# Mutating a minibinder against an HNH domain-containing protein

The target is an HNH domain-containing protein from Oxalobacteraceae, and the sequence used here may cover just one of its domains. Its binding site is mostly helical, with hydrophobic side chains set among polar and positively charged ones.

Target sequence: MPNTLKRFRASAFLRQHGRCIYCDKPMWLSGLVLFADEQNLTVKQARHRQCTAEHLCARKNGGNDTSANIAAACLFCNLRRHQRKAELTPEQFRVHVRTRMARGRWHL

Starting minibinder, 71 residues: NIYKFYKKVKKEVKKFIKKKSKNSRFPYTIRKVKEYLDDVVSYLKSGNYEKVLLNLGTLEVILDMFDDDDD

Predicted starting complex, target first:
Amino acid sequence: MPNTLKRFRASAFLRQHGRCIYCDKPMWLSGLVLFADEQNLTVKQARHRQCTAEHLCARKNGGNDTSANIAAACLFCNLRRHQRKAELTPEQFRVHVRTRMARGRWHL
Amino acid sequence: NIYKFYKKVKKEVKKFIKKKSKNSRFPYTIRKVKEYLDDVVSYLKSGNYEKVLLNLGTLEVILDMFDDDDD
């Protein structure tokens, strides 16, 4: 990952108080084992909480690597959003995630 | 043995890419696993074995994440 993306990810992480823009769960940038212990997660579960650079407008739709287009999202939410055939807006995807979390059908 | 773990995960990533390339719904995830695997290779060359293990574990989780979505 380019250093500029790492910087934008770190800035978004701080701005978001270490929480995913979609699921609002705590994330980690480093210290996986300590994070898993503090969150009472298995290491496998904690890997889902890895902080990623989240393109608000996906690259395939013309999104770029600028501070305005980069938020922080956990690995699980990032992959699930961009796996979709049709990109949901960040707001639409947040609703989707929260709906599934309310039913216990999101994070493993 | 870190090289054994790398070879195992590399083989699984290649299998995942081959299987998912038949389905146009996975181009993003395929790009991401290729990026993580490239990072693993870079960390192996630089001797950063902590990052190697971290990224190999991330790859395994990604592969497991989409195992249930093969339908």

The binder's second helix meets target residues Asn78, Leu79, His82 and Gln83. Its third helix runs from the target's Trp28 and Leu32, past Lys44, Arg47, His48 and Gln50, to Leu75, Phe76, Leu79 and Arg80.

All structures and binding changes described here are computed rather than measured. Each candidate is made from the working design, the best one so far, and is compared with it.

1. From what the model says, combining Phe26Ala, Tyr28Thr, Leu54Ser and Thr58Asp likely diminishes binding greatly. In the binder's second helix, Phe26 rests on target Gln83, while Tyr28 hydrogen-bonds to Asn78 and touches Leu79 and His82. In the third, Leu54 covers target Trp28 and Leu32, and Thr58 hydrogen-bonds to Gln50. The candidate cannot be placed reliably on the target. Shrinking three large side chains plausibly removes too much contact surface, but no single mutation can be blamed, and none is kept.

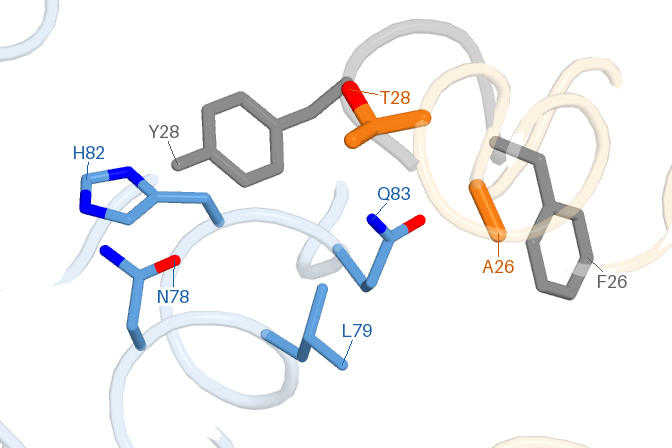
Binder mutations Tyr28Thr and Phe26Ala, with old side chains in gray and new ones in orange, beside target Asn78, Leu79, His82 and Gln83 in blue. Dashes in these pictures mark polar contacts in a single prediction; the text follows the consensus of the predictions, so the two can differ.

2. Carrying Lys32Leu, the candidate is predicted to bind far more weakly than the working design. Lys32, in the binder's second helix, lies against target Leu79, and leucine does too. Elsewhere, binder Asp39 gains contacts with target Met1 and Lys6, and binder Arg31 presses against the like-charged target Arg59. Meanwhile binder Tyr28 leaves target Leu79, and binder Met65 and Phe66 lose their contacts with target Arg80. The mutation may shift the binder, trading central contacts for peripheral ones, and lysine stays.

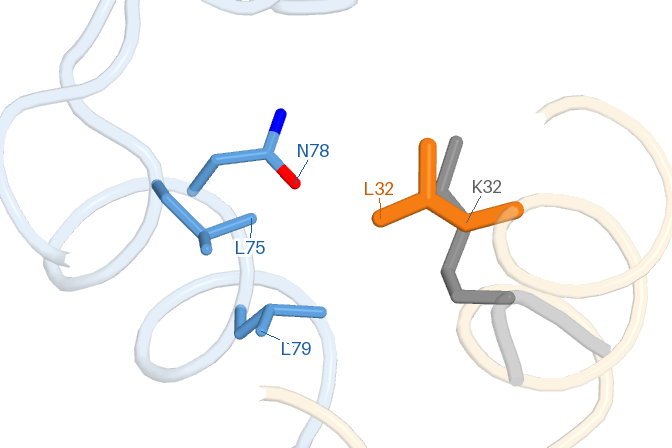
Binder mutation Lys32Leu beside target Leu75, Asn78 and Leu79.

3. The next mutation is Tyr28Glu, and predicted affinity worsens sharply. The binder's tyrosine hydrogen-bonds to target Asn78 and lays its ring against Asn78, Leu79 and His82. Glutamate keeps only the His82 contact, and neighboring binder Thr29 loses its hydrogen bond to target Gln83. A small charged group apparently cannot replace a ring that offers both a broad face and a hydroxyl, so tyrosine is retained.

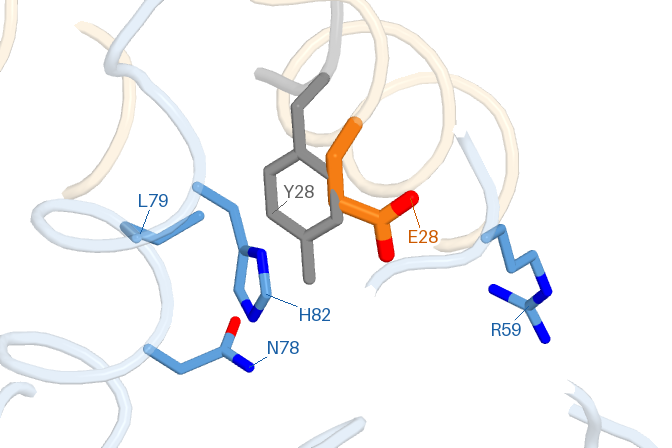
Binder mutation Tyr28Glu with target Arg59, Asn78, Leu79 and His82.

4. According to the model, Ile62Asn likely weakens binding by a wide margin. Ile62, in the binder's third helix, sits against target Leu75 and Leu79. With asparagine there, no dependable bound structure emerges. The two side chains are similar in size, which suggests a problem of polarity: an amide facing leucines gives up water without finding a hydrogen-bond partner. The working design is unchanged.

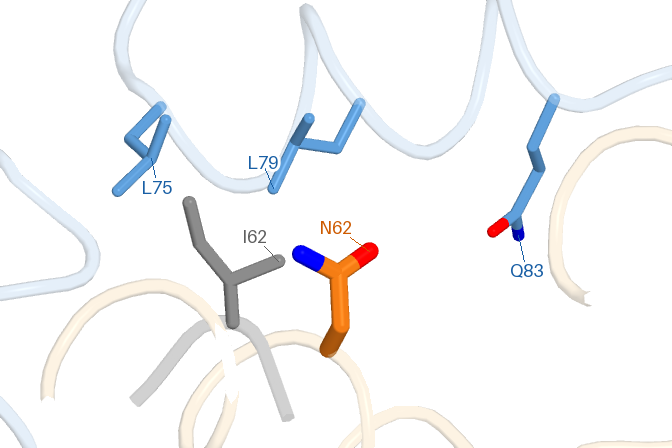
Binder mutation Ile62Asn near target Leu75, Leu79 and Gln83.

5. With Arg31Met, Glu35Lys, Val61Leu and Ile62Asn, the candidate is expected to be a much weaker binder. In the second helix, binder Arg31 lies close to target Arg59, and binder Glu35 has no lasting partner on the target. In the third, binder Val61 touches target Arg47 and His48. The candidate's position is too uncertain to read new contacts. Ile62Asn was damaging alone and may be explanation enough, masking any benefit from separating the positive charges. All four mutations are dropped.

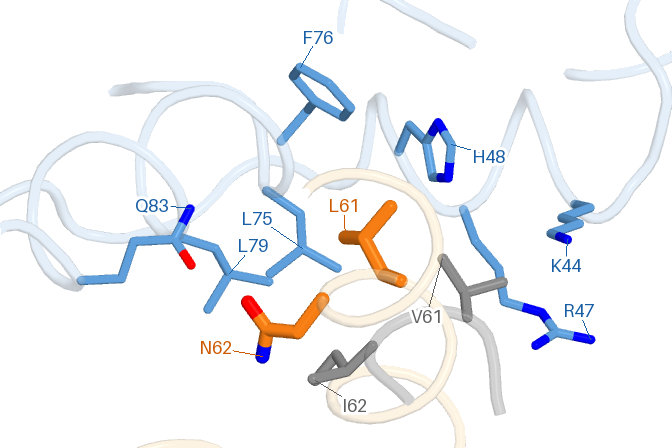
Binder mutations Val61Leu and Ile62Asn among target residues including Arg47, His48, Leu75 and Leu79.

6. This candidate carries Asp64Trp, and its computed affinity falls steeply. Asp64, in the binder's third helix, forms a salt bridge with target Lys44. Tryptophan instead leans on target Lys44, His48 and Leu108. It touches more of the target, but that surface seems a poor exchange for the charge pairing, and aspartate remains.

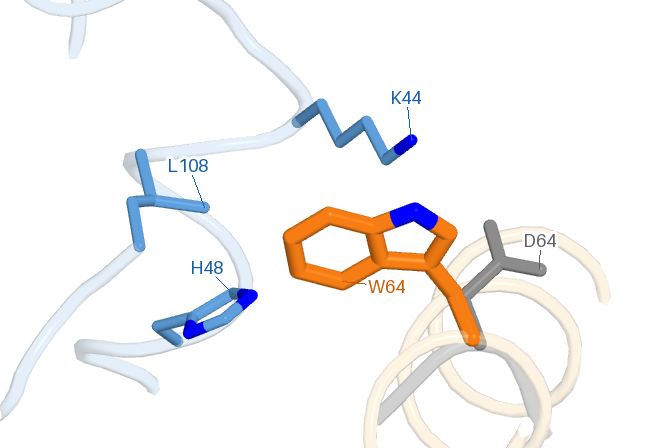
Binder mutation Asp64Trp with target Lys44, His48 and Leu108.

7. The model indicates that Met65Val likely diminishes binding severely. Met65, in the binder's third helix, reaches into the hydrophobic patch of target Leu75, Phe76 and Leu79, while its backbone hydrogen-bonds to target Arg80. The valine candidate finds no convincing placement. Valine is hydrophobic too, but it is shorter and branches next to the backbone, so it probably cannot reach as far into the patch. It is not adopted.

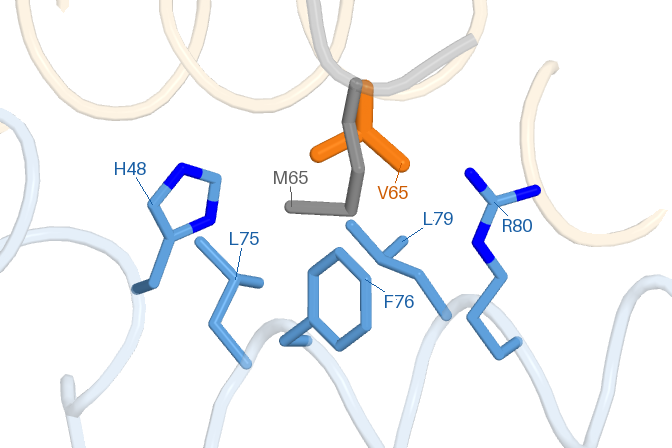
Binder mutation Met65Val facing target His48, Leu75, Phe76, Leu79 and Arg80.

8. Carrying Met65Trp, the binder is predicted to be far weaker than the working design. Tryptophan preserves the contacts with target Leu75, Phe76, Leu79 and Arg80, and it adds packing and a hydrogen bond with target His48. These contacts do not explain the loss. One possibility is that the rigid ring fits less comfortably than flexible methionine, which stays in place.

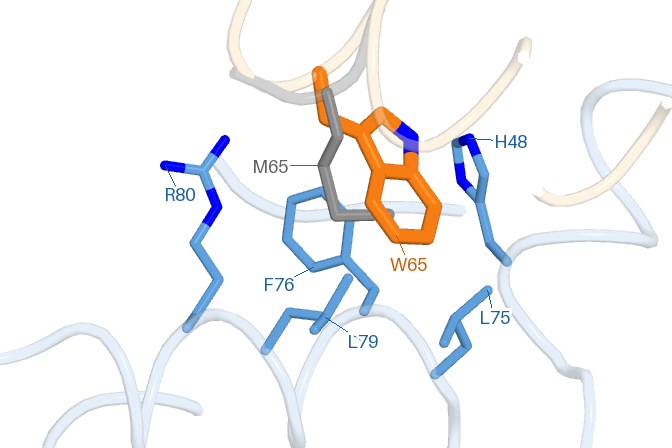
Binder mutation Met65Trp facing target His48, Leu75, Phe76, Leu79 and Arg80.

9. The next mutation is Thr58Ile, and predicted affinity improves. Threonine, in the binder's third helix, hydrogen-bonds to target Gln50. Isoleucine gives up that bond and nestles against target Trp28, Arg47 and Gln50. Binder Tyr36 now hydrogen-bonds to Gln50, while binder Leu54 loses its backbone hydrogen bond to target Arg47. The gain plausibly comes from added nonpolar contact while Gln50 still has a polar partner. Thr58Ile joins the working design.

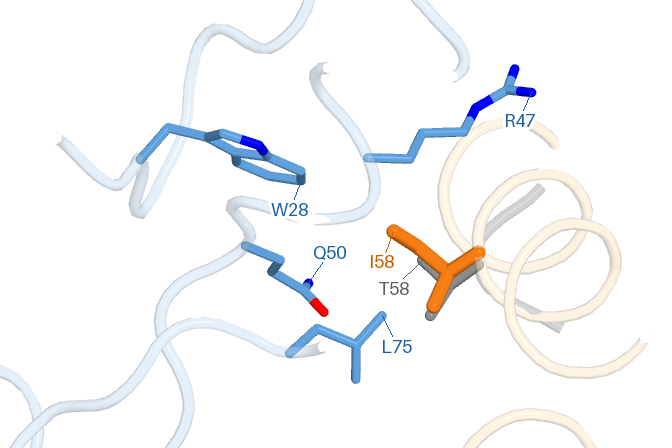
Binder mutation Thr58Ile beside target Trp28, Arg47, Gln50 and Leu75.

10. From what the model says, Met65Tyr likely reduces binding drastically. In the current working design, binder Met65 touches target His48, Phe76 and Leu79 and keeps its backbone bond to Arg80. Tyrosine yields no trustworthy arrangement of the complex. Taken with valine and tryptophan, it suggests that this position suits a long, unbranched, flexible side chain. Methionine is kept.

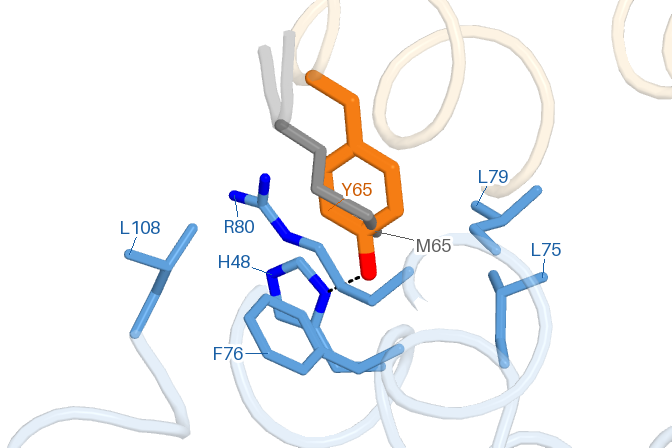
Binder mutation Met65Tyr with target His48, Leu75, Phe76, Leu79, Arg80 and Leu108.

11. With Phe26Tyr, Arg31Pro, Val61Arg and Phe66Ala, the candidate is expected to bind much less well. Beforehand, binder Phe26 meets target Gln83, and Phe66, in the binder's third helix, covers target Leu79, Arg80 and Gln83. Afterward, the binder's placement is unresolved. Several causes are possible: alanine removes the Phe66 ring, proline can disrupt the second helix, and arginine at binder position 61 brings positive charge toward target Arg47. Their effects cannot be separated, and the set is discarded.

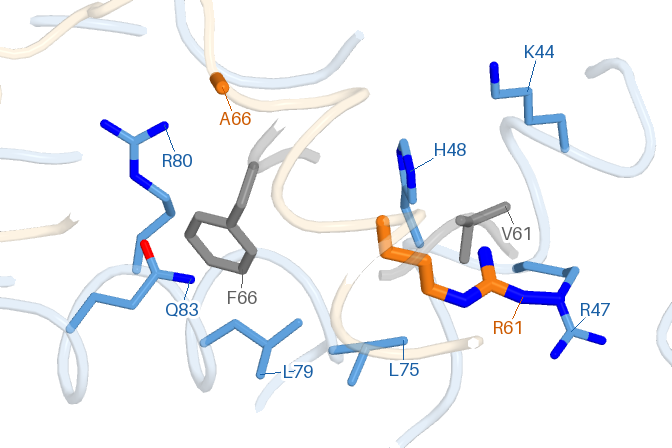
Binder mutations Val61Arg and Phe66Ala among target residues including Arg47, His48, Leu79, Arg80 and Gln83.

12. This candidate carries Phe26Trp, Thr29Val, Asp38Ser and Asp67Lys, and its computed affinity rises. In the binder's second helix, Trp26 rests on target Gln83 as phenylalanine did, and Val29 replaces threonine's hydrogen bond to Gln83 with nonpolar contact. Binder Arg25 loses its backbone bond to that glutamine. Binder positions 38, in the same helix, and 67, in the final loop, make no persistent target contact before or after. Closer packing around Gln83 may be responsible, but no candidate isolates any one of these mutations. All four enter the working design.

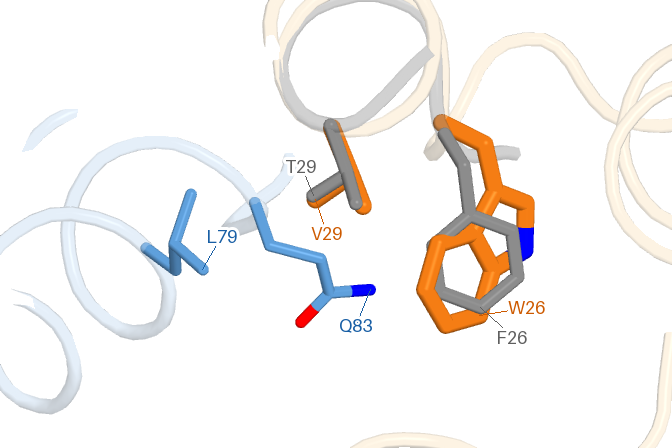
Binder mutations Thr29Val and Phe26Trp beside target Leu79 and Gln83.

13. According to the model, Tyr36Arg likely has little or no effect on binding. Tyr36, in the binder's second helix, hydrogen-bonds to target Gln50, and arginine does the same. Reaching the glutamine with a polar group may matter more here than having a ring. With no clear gain, the working design keeps tyrosine.

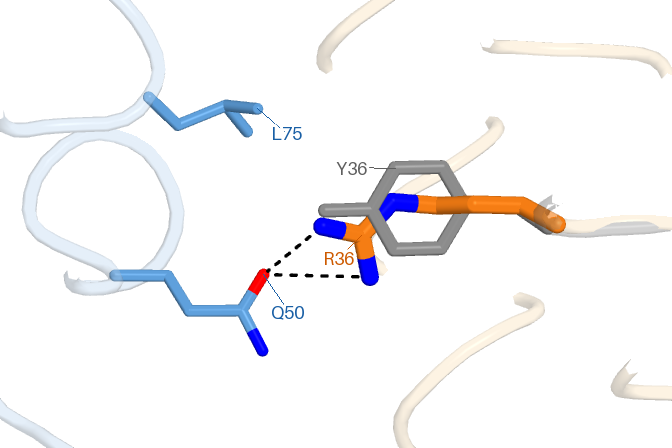
Binder mutation Tyr36Arg near target Gln50 and Leu75.

14. Carrying Ile58Tyr, the binder is predicted to hold the target far more weakly. Tyrosine still touches target Trp28 and Gln50 and hydrogen-bonds to the latter, but it loses isoleucine's contact with Arg47. Binder Tyr36 no longer bonds to Gln50, and binder Leu54 and Tyr28 lose their packing against target Leu32 and Asn78, respectively. Added contact between binder Asp64 and target Lys44 apparently does not compensate. The ring may be too large for a space that accepts threonine and favors isoleucine, so Ile58 remains.

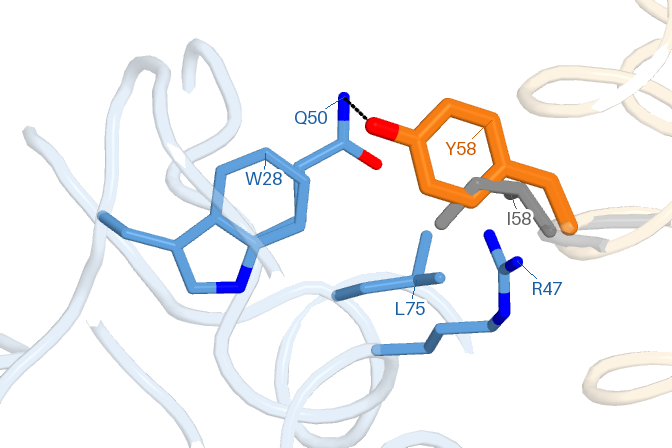
Binder mutation Ile58Tyr beside target Trp28, Arg47, Gln50 and Leu75.

15. The next mutation is Asp64Glu, and predicted affinity is about maintained. Glutamate preserves the salt bridge to target Lys44, although binder Met65 slips away from target His48. Set beside the tryptophan result, this suggests that negative charge matters more at this position than exact length. The working design retains aspartate.

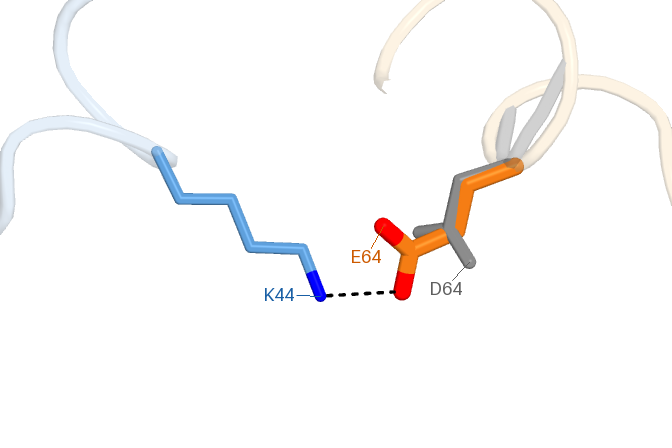
Binder mutation Asp64Glu with target Lys44.

16. The model indicates that Asp69Glu likely leaves binding much as it is. Asp69, in the loop after the binder's third helix, forms a salt bridge with target Arg80, and so does glutamate. The loop and the long arginine can presumably accommodate the extra methylene group. The mutation is not carried forward.

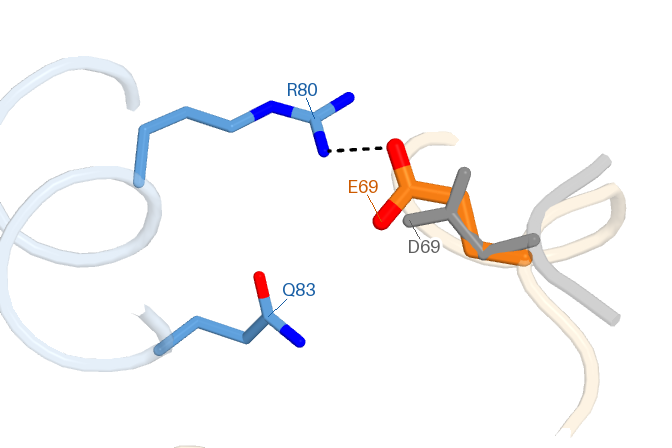
Binder mutation Asp69Glu near target Arg80 and Gln83.

The best design overall is candidate 12, which differs from the start by Phe26Trp, Thr29Val, Asp38Ser, Thr58Ile and Asp67Lys. It is predicted to bind far better than the starting design, and its interface is modelled with confidence.

Final sequence: NIYKFYKKVKKEVKKFIKKKSKNSRWPYVIRKVKEYLSDVVSYLKSGNYEKVLLNLGILEVILDMFKDDDD

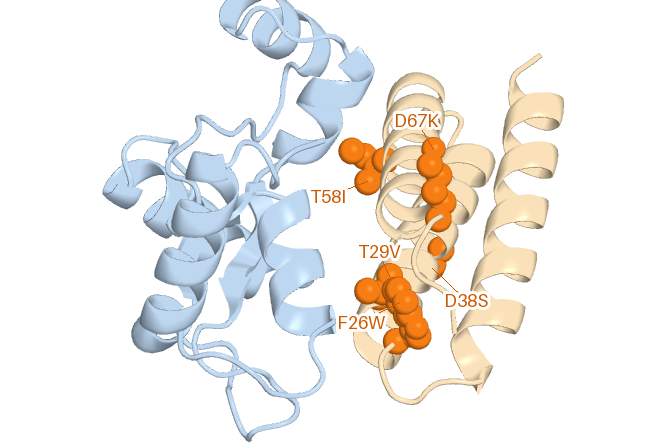
The whole final complex, with the target in pale blue, the binder in pale orange and the side chains that differ from the start as orange spheres.

The predictions favor a binder whose third helix presents well-fitted hydrophobic side chains. Binder position 58 does best with isoleucine against target Trp28, Arg47 and Gln50, while binder Ile62 and a flexible Met65 cover the patch around target Leu75, Phe76 and Leu79. Binder Leu54, Val61 and Phe66 extend this face, though none is tested alone. On the second helix, the predictions favor keeping Tyr28 and Lys32 by target Leu79. Binder Trp26 and Val29, against target Gln83, are supported only as part of a group.

Around this core, the predictions allow some choice as long as the polar pairing survives: aspartate or glutamate at binder positions 64 and 69 for target Lys44 and Arg80, and tyrosine or arginine at binder position 36 for target Gln50. They disfavor large rings at binder positions 58, 64 and 65, a short branched side chain at 65, a polar amide at 62, glutamate at 28 and leucine at 32. For this target, matching shape and charge appears to count for more than adding contacts.